Engineer: The target is the bacterial iron-sulfur cluster assembly protein CyaY: MNSSEFNQKIDDTLLVIEDAIEALIQETDMDLDYETSSGILTISLGAGGKLILNRQAPVQQLWLAAKSGGYHLDWKNDDWYSDRDHESLHDLFNRVFTEQTGIKANFQFDY

The starting design is an 80-residue minibinder: GPVLVLNFFEFVVFDLDDPEEKELADQAVEVAREYLTDEEVDEVLAAPENMVAMGEKDGITLVLERRKNNRLSIFLPPKR

The predicted pose of the binder on its target:
Amino acid sequence: MNSSEFNQKIDDTLLVIEDAIEALIQETDMDLDYETSSGILTISLGAGGKLILNRQAPVQQLWLAAKSGGYHLDWKNDDWYSDRDHESLHDLFNRVFTEQTGIKANFQFDY
Amino acid sequence: GPVLVLNFFEFVVFDLDDPEEKELADQAVEVAREYLTDEEVDEVLAAPENMVAMGEKDGITLVLERRKNNRLSIFLPPKR
């Protein structure tokens, strides 16, 4: 994947996640917010802390920082995939969101 | 005095087995102590891999991450 294709996939991915978070803000009373600045998505979970997503362009990875650790995902087979946990971004994000908020997450991402 | 070398990076990875990078990593760790407790920093430094600490100062979040292969990363967005 060339740099332009990678950056587009990252941009699309972050937008999908932002849209999903925005929908949850509209549908619930959760203390939830998000901000994208300089291509970095920071999600504030109130008392649950933060989730941070950023690109790592030299290695063409998506980075997700959660309380449980830092996750580095590769774009493989039309999905983001964690090299450590053999886990998709979809499963990973739902898991860490649930762990940090205590609320069962069921996000469905289409990127 | 300000630690200017780190004010303009978003994400840096240090190879702690490289002496020159280790020296820079030590400076970055001193910056991280402004955002994190000493206990949080020491826990990340002691971990063999996959340890994260996040701290906030003046609305800015710093993330310190222990990575495999004796690497340390720091995330600090530039000031607005």
């Amino acid at each position: 994947m060339n740099s332009s294709e990678f950056n587009q996939k990252i941009d699309d991915t972050l937008l999908v996640i932002e849209d999903a978070i925005e929908a949850l803000i509209q549908e619930t009373d959760m203390d939830l917010d998000y901000e994208t600045s300089s291509g970095i998505l920071t999600i504030s979970l109130g008392a649950g802390g933060k989730l941070i997503l950023n690109r790592q362009a030299p290695v063409q990875q998506l980075w997700l920082a959660a309380k449980s650790g830092g996750y580095h995902l590769d774009w493989k087979n039309d999905d983001w995939y964690s090299d450590r946990d053999h886990e998709s971004l979809h499963d990973l994000f739902n898991r860490v969101f649930t762990e940090q908020t205590g609320i069962k997450a069921n996000f469905q991402f289409d990127y | 005095g300000p630690v200017l070398v780190l004010n303009f990076f978003e994400f840096v990875v240090f190879d702690l087995d490289d002496p020159e990078e280790k020296e820079l990593a030590d400076q970055a760790v001193e910056v991280a102590r402004e955002y994190l407790t000493d206990e949080e920093v020491d826990e990340v430094l002691a971990a063999p891999e996959n340890m994260v600490a996040m701290g906030e100062k003046d609305g800015i979040t710093l993330v310190l991450e222990r990575r495999k292969n004796n690497r340390l990363s720091i995330f600090l967005p530039p000031k607005r």

Analyst: The structures and the changes in binding are all computed predictions, not lab measurements.

Engineer: What happens when the binder takes the edit Val52 to Trp?

Analyst: The mutant scores below its parent, the starting design. The edit puts a bulky aromatic ring on the binder's second strand, but neither design is placed reliably on the target, so contacts cannot explain the drop.

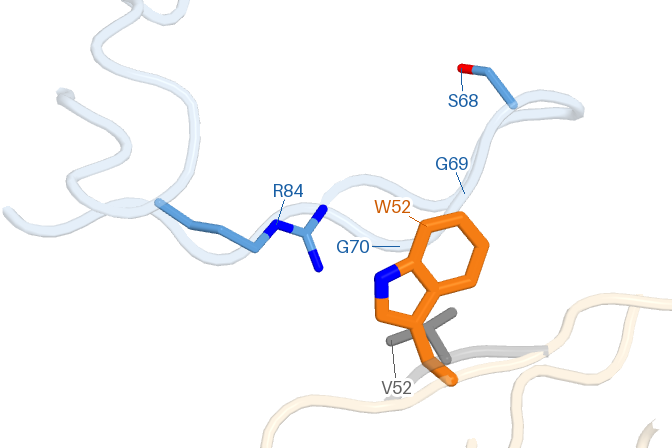
Val52 to Trp, with the old binder laid onto the new pose, the old side chain gray, the new one orange, and target Ser68, Gly69, Gly70 and Arg84 blue. In every panel, a dashed line is a polar contact in that particular model; some don't hold up in repeat predictions, and the text doesn't count them.

Engineer: And Asn50 to Asp, on the same binder strand?

Analyst: Computed binding goes down. Aspartate keeps roughly the shape of asparagine while adding a negative charge. With the pose uncertain before and after, there is no telling what that charge meets.

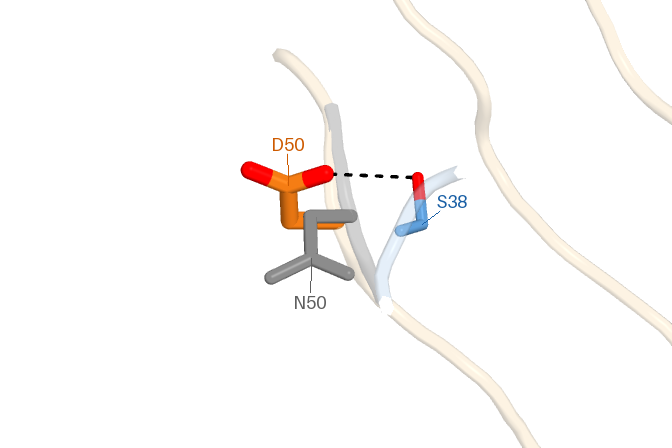
Asn50 to Asp near target Ser38, with the old binder overlaid on the new pose.

Engineer: What about Phe11 to Pro together with Arg67 to Tyr?

Analyst: That pair scores below the parent. Proline restricts a binder loop, and tyrosine removes a positive charge from the third strand. There is still no dependable pose, and the two effects cannot be separated.

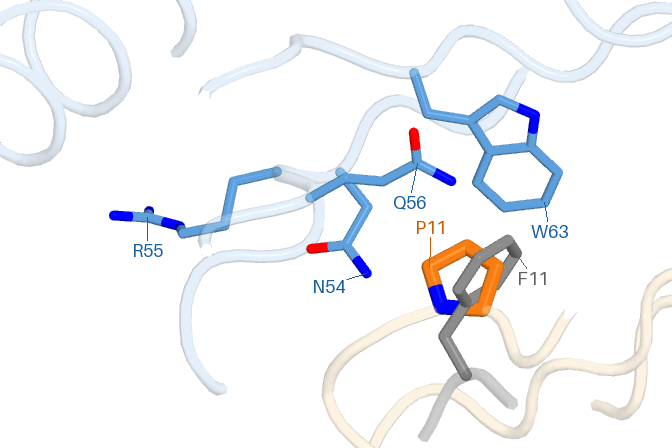
Phe11 to Pro, with target Asn54, Arg55, Gln56 and Trp63.

Engineer: How does Phe11 to Gln fare?

Analyst: Computed binding goes up, and this mutant becomes the parent. The binder now has a credible pose, in which its Gln11 hydrogen-bonds to target Gln56 and rests against target Trp63. An amide can donate and accept hydrogen bonds that a phenyl ring cannot offer, which probably suits this partly polar patch.

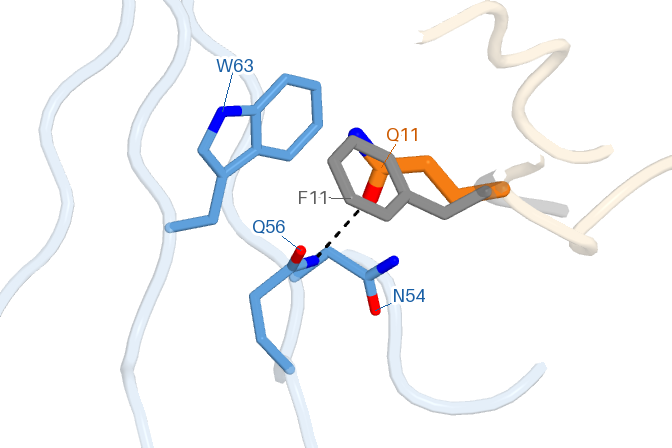
Phe11 to Gln, with target Asn54, Gln56 and Trp63.

Engineer: With Gln11 in the binder, what does Asn50 to Ser do?

Analyst: It scores below the parent. Binder Asn50 hydrogen-bonds to the backbone of target Gly70 and to target Arg84, and also lies against that arginine. Serine still bonds to Arg84 and has a backbone-to-backbone bond with Gly70, but the packing is gone. The smaller side chain may cover too little of the arginine.

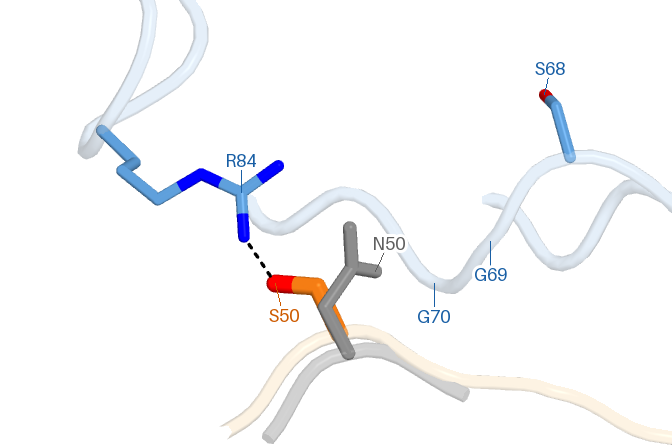
Asn50 to Ser, with target Ser68, Gly69, Gly70 and Arg84.

Engineer: Suppose the binder takes Gln11 to Asp and Arg67 to Lys.

Analyst: Computed binding goes down sharply. In the parent, both residues hydrogen-bond to target Gln56, while Gln11 touches target Trp63 and Arg67 touches target His72. The mutant has no reliable pose. Both replacements are shorter and might fail to reach Gln56, but neither can be blamed alone.

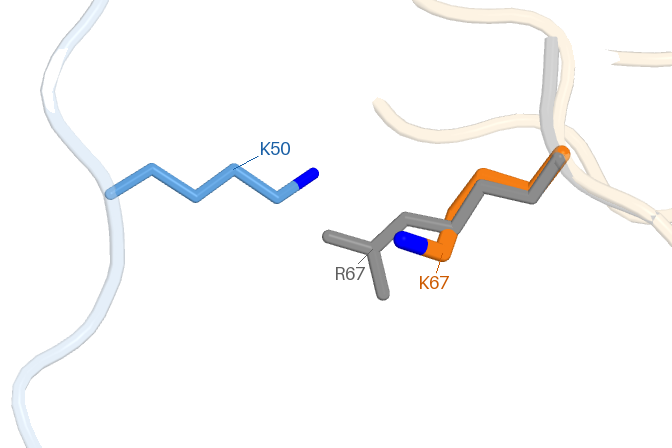
Arg67 to Lys near target Lys50, with the old binder overlaid on the new pose.

Engineer: What comes of Gln11 to Phe with Pro78 to Thr?

Analyst: The mutant scores far below the parent, and its placement becomes uncertain. It gives up both the amide that bonds to target Gln56 and the loop proline that sits against target Ser37 and Ile40. The drop fits the earlier preference for glutamine over phenylalanine, though threonine may contribute.

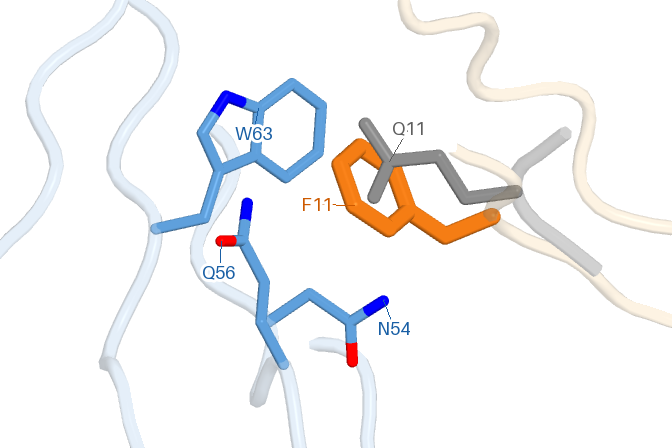
Gln11 to Phe, with target Asn54, Gln56 and Trp63.

Engineer: And Glu65 to Gln, on the binder's third strand?

Analyst: Computed binding goes down a long way. Binder Glu65 hydrogen-bonds to target Trp63 and His72 and packs against the tryptophan, whereas the mutant has no convincing pose. Glutamine is nearly the same size, which suggests that the carboxylate matters, with its charge and two oxygens able to accept bonds from ring NH groups.

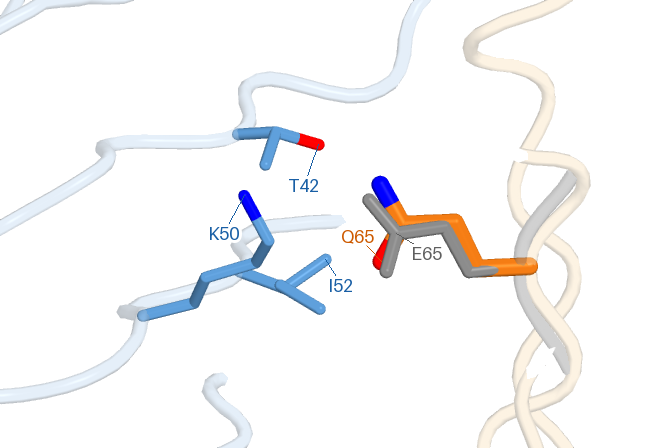
Glu65 to Gln near target Thr42, Lys50 and Ile52, with the old binder overlaid on the new pose.

Engineer: How about two binder loop edits, Phe9 to Asn and Pro78 to Glu?

Analyst: This mutant scores above the parent, and both edits carry forward. Binder Phe9 only leans on target Ser38, while Asn9 hydrogen-bonds to it and also reaches target Ile40. Binder Glu78 merely grazes target Glu35 and Ser37, losing proline's packing, but binder Arg80 gains a backbone hydrogen bond to Glu35. The new bonds plausibly outweigh that loss, although each edit's share is unknown.

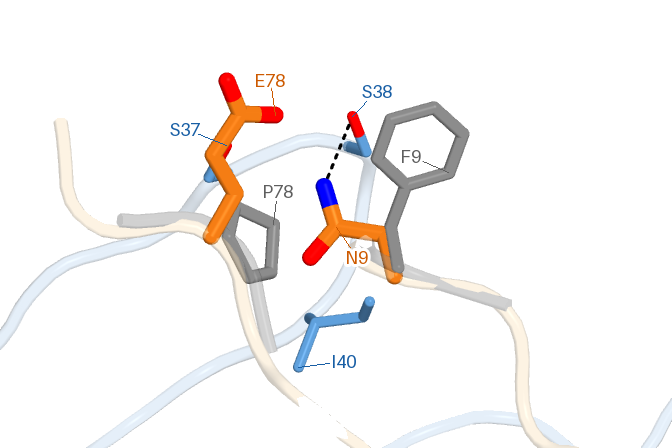
Phe9 to Asn and Pro78 to Glu, with target Ser37, Ser38 and Ile40.

Engineer: From that parent, what does Asn9 to Tyr give?

Analyst: A large fall in computed binding. Tyrosine lies against target Ser37, Ser38 and Ile40 but lacks the hydrogen bond to Ser38. The pose shifts, and binder Arg80 loses its bond and packing with target Glu35. A small polar side chain seems to fit beside these serines better than a ring.

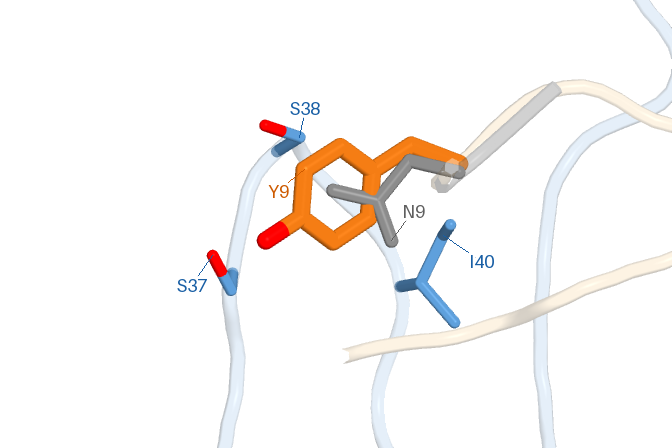
Asn9 to Tyr, with target Ser37, Ser38 and Ile40.

Engineer: What about Phe75 to Leu, on the binder's fourth strand?

Analyst: It scores far above the parent and takes its place. Both side chains pack against target Ile40 and Trp63, so the visible gains lie elsewhere: binder Asn9 adds a hydrogen bond to target Ser37, and binder Gln11 adds one to target Asn54. The smaller leucine may preserve the hydrophobic contact while letting that loop settle onto the target.

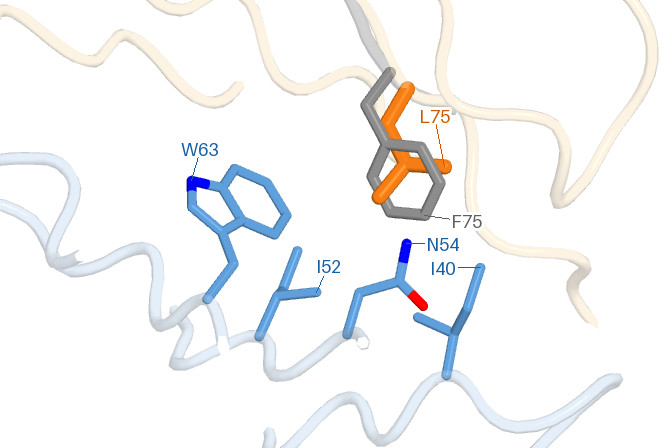
Phe75 to Leu, with target Ile40, Ile52, Asn54 and Trp63.

Engineer: Keeping Leu75 in the binder, how does Arg67 to Glu do?

Analyst: Computed binding goes down steeply. Arginine hydrogen-bonds to target Gln56, while glutamate only rests against target His72. Binder Gln11 loses its own bond to Gln56 as well. A shorter side chain of opposite charge apparently cannot sustain this small network, where arginine serves as a donor.

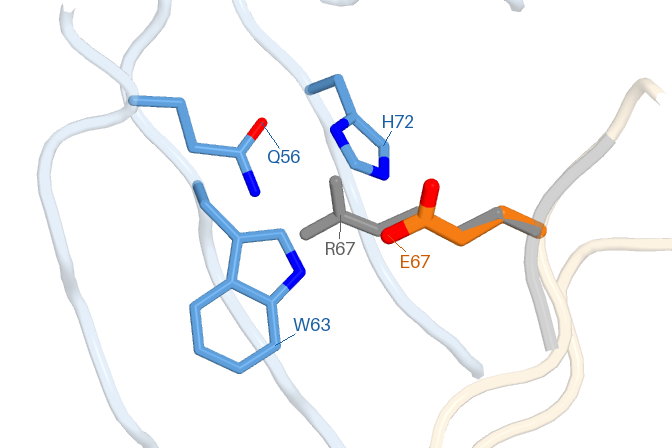
Arg67 to Glu, with target Gln56, Trp63 and His72.

Engineer: And Gln11 to Pro combined with Val52 to Ala?

Analyst: Together they score far below the parent, with no trustworthy pose. Proline lacks the amide that bonds to target Asn54 and Gln56, and alanine trims the side chain that sits on target Gly69. Either loss, or both, could be responsible.

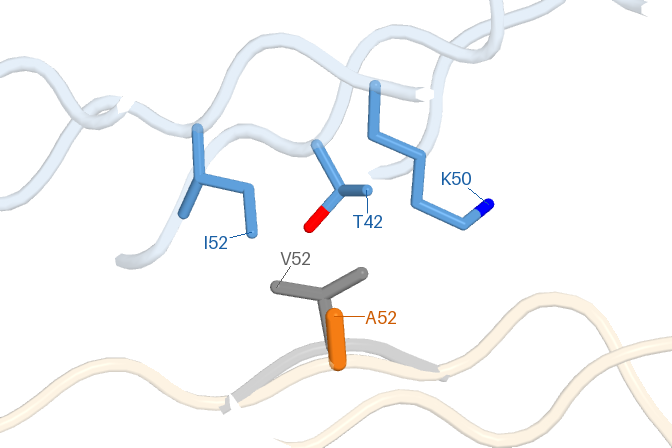
Val52 to Ala near target Thr42, Lys50 and Ile52, with the old binder overlaid on the new pose.

Engineer: What follows from Asn50 to Thr and Thr61 to Ile?

Analyst: Computed binding goes far down, and the pose is no longer dependable. In the parent, binder Asn50 engages target Gly70 and Arg84, and Thr61, on the binder's third strand, contacts target Lys50. One edit removes an amide and the other swaps a hydroxyl for hydrophobic bulk, but this mutant cannot show which matters more.

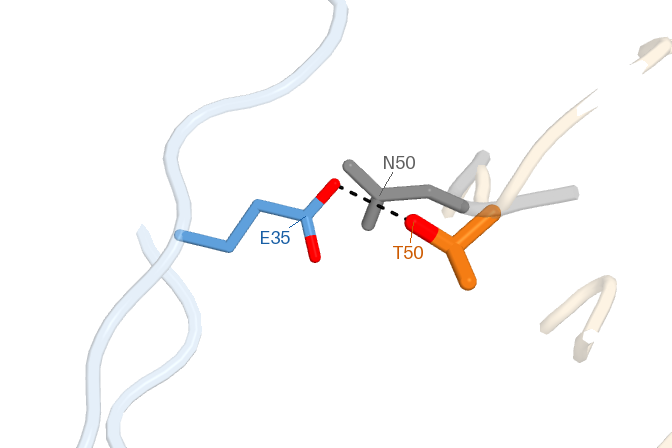
Asn50 to Thr near target Glu35, with the old binder overlaid on the new pose.

Engineer: How do Gln11 to Val and Glu78 to Asn compare with the parent?

Analyst: They score far below it. Valine only brushes target Asn54, without glutamine's hydrogen bonds or its contact with target Trp63. Binder Asn78 stays at the fringe of target Glu35 and Ser37, as glutamate does, while binder Arg80 loses its backbone bond to Glu35. The contacts point toward position 11, but do not rule out a cost at 78.

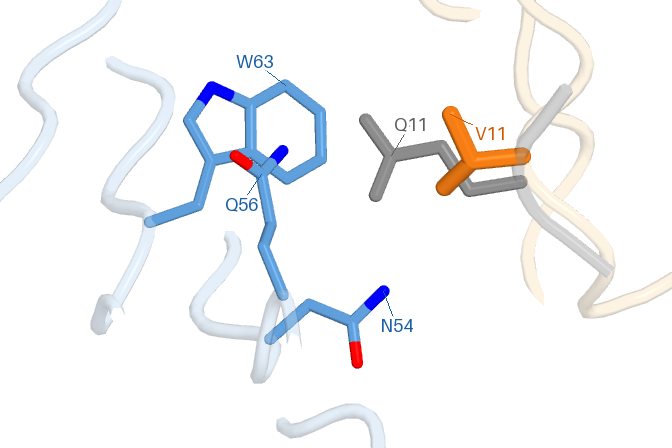
Gln11 to Val, with target Asn54, Gln56 and Trp63.

Engineer: What does Val52 to His do by itself?

Analyst: It sends computed binding sharply down. Binder Val52 sits against target Gly69, where the lack of a side chain lets a partner approach the backbone closely. Histidine is larger and more polar and may fit poorly there, though the mutant's pose is too uncertain to show this.

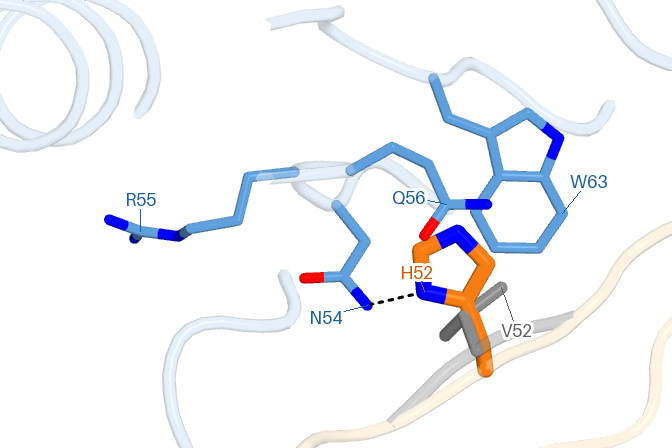
Val52 to His near target Asn54, Arg55, Gln56 and Trp63, with the old binder overlaid on the new pose.

Engineer: And Val52 to Asn?

Analyst: This also scores far below the parent and lacks a reliable pose. Asparagine is close to valine in size, so bulk alone is an unlikely explanation. The contact with target Gly69 probably favors a compact nonpolar group, and valine's branched side chain also suits a strand.

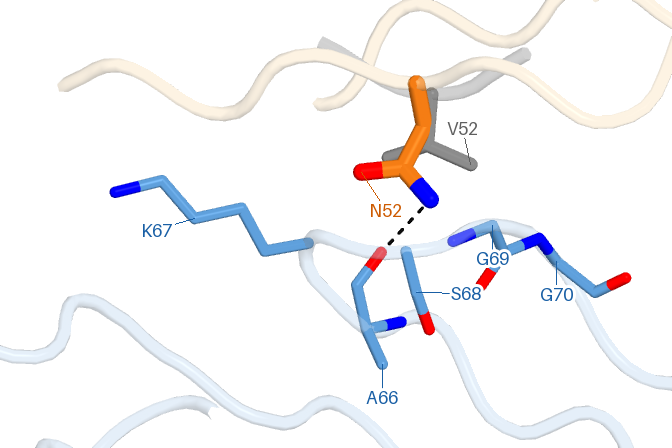
Val52 to Asn, with target Ala66, Lys67, Ser68, Gly69 and Gly70.

Engineer: What happens with Glu65 to His plus Arg80 to Leu?

Analyst: Computed binding goes down heavily, and the binder has no clear placement. Histidine replaces the carboxylate that bonds to target Trp63 and His72, and leucine replaces the loop arginine lying against target Glu35. The earlier glutamine mutant makes position 65 a reasonable suspect, but these two edits are not separated.

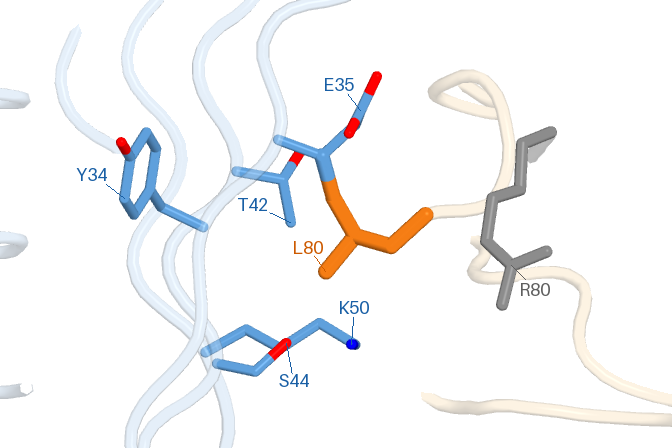
Arg80 to Leu near target Tyr34, Glu35, Thr42, Ser44 and Lys50, with the old binder overlaid on the new pose.

Engineer: How does Gln11 to Phe fare alone?

Analyst: It scores far below the parent. Phenylalanine packs against target Gln56 and Trp63, but the hydrogen bonds to target Asn54 and Gln56 disappear. As this is the only edit, it suggests that packing cannot substitute for those polar contacts.

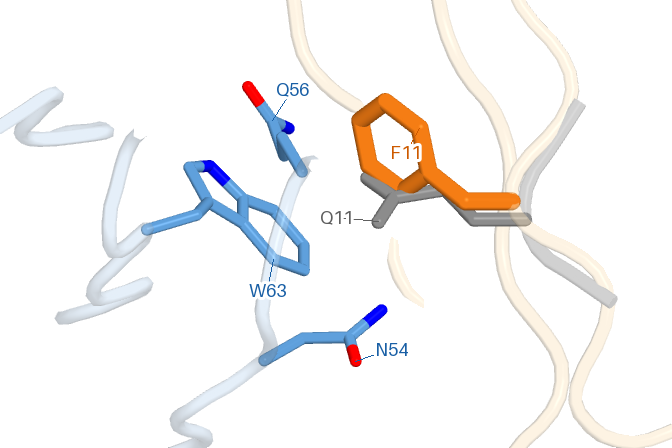
Gln11 to Phe, with target Asn54, Gln56 and Trp63.

Engineer: Which design is best overall?

Analyst: The one carrying Phe9 to Asn, Phe11 to Gln, Phe75 to Leu and Pro78 to Glu. It scores far above the start and has a confidently predicted interface. Its sequence is: GPVLVLNFNEQVVFDLDDPEEKELADQAVEVAREYLTDEEVDEVLAAPENMVAMGEKDGITLVLERRKNNRLSILLPEKR

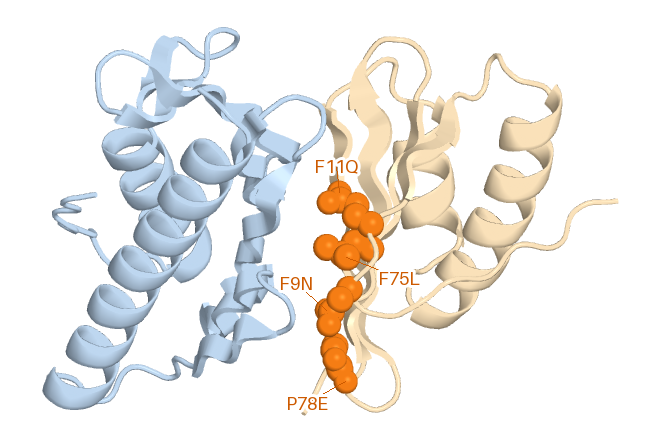
The whole final complex, with the target pale blue, the binder pale orange and the side chains that differ from the start as orange spheres.

Engineer: So what does this target want from a binder?

Analyst: The predictions favor modest hydrophobic side chains surrounded by well-matched hydrogen bonds, with target Trp63 as a shared partner. Binder Leu75 covers target Ile40 and Trp63 and is preferred to phenylalanine. Binder Glu65 supplies a carboxylate for target Trp63 and His72. Binder Gln11 offers an amide to target Asn54 and Gln56, and binder Arg67 adds a long donor for Gln56.

Elsewhere on the binder, they favor asparagine at 9 for target Ser37 and Ser38, asparagine at 50 for target Gly70 and Arg84, and valine at 52 against target Gly69. Binder Met54, Thr61, Val63 and Arg80 also make modelled contacts, but no single edit tests them.

The changes to avoid, going by these predictions, are aromatic rings at binder positions 9, 11 and 75, bulky or polar residues at 52, serine at 50, acidic residues at 50 or 67, and loss of the carboxylate at 65.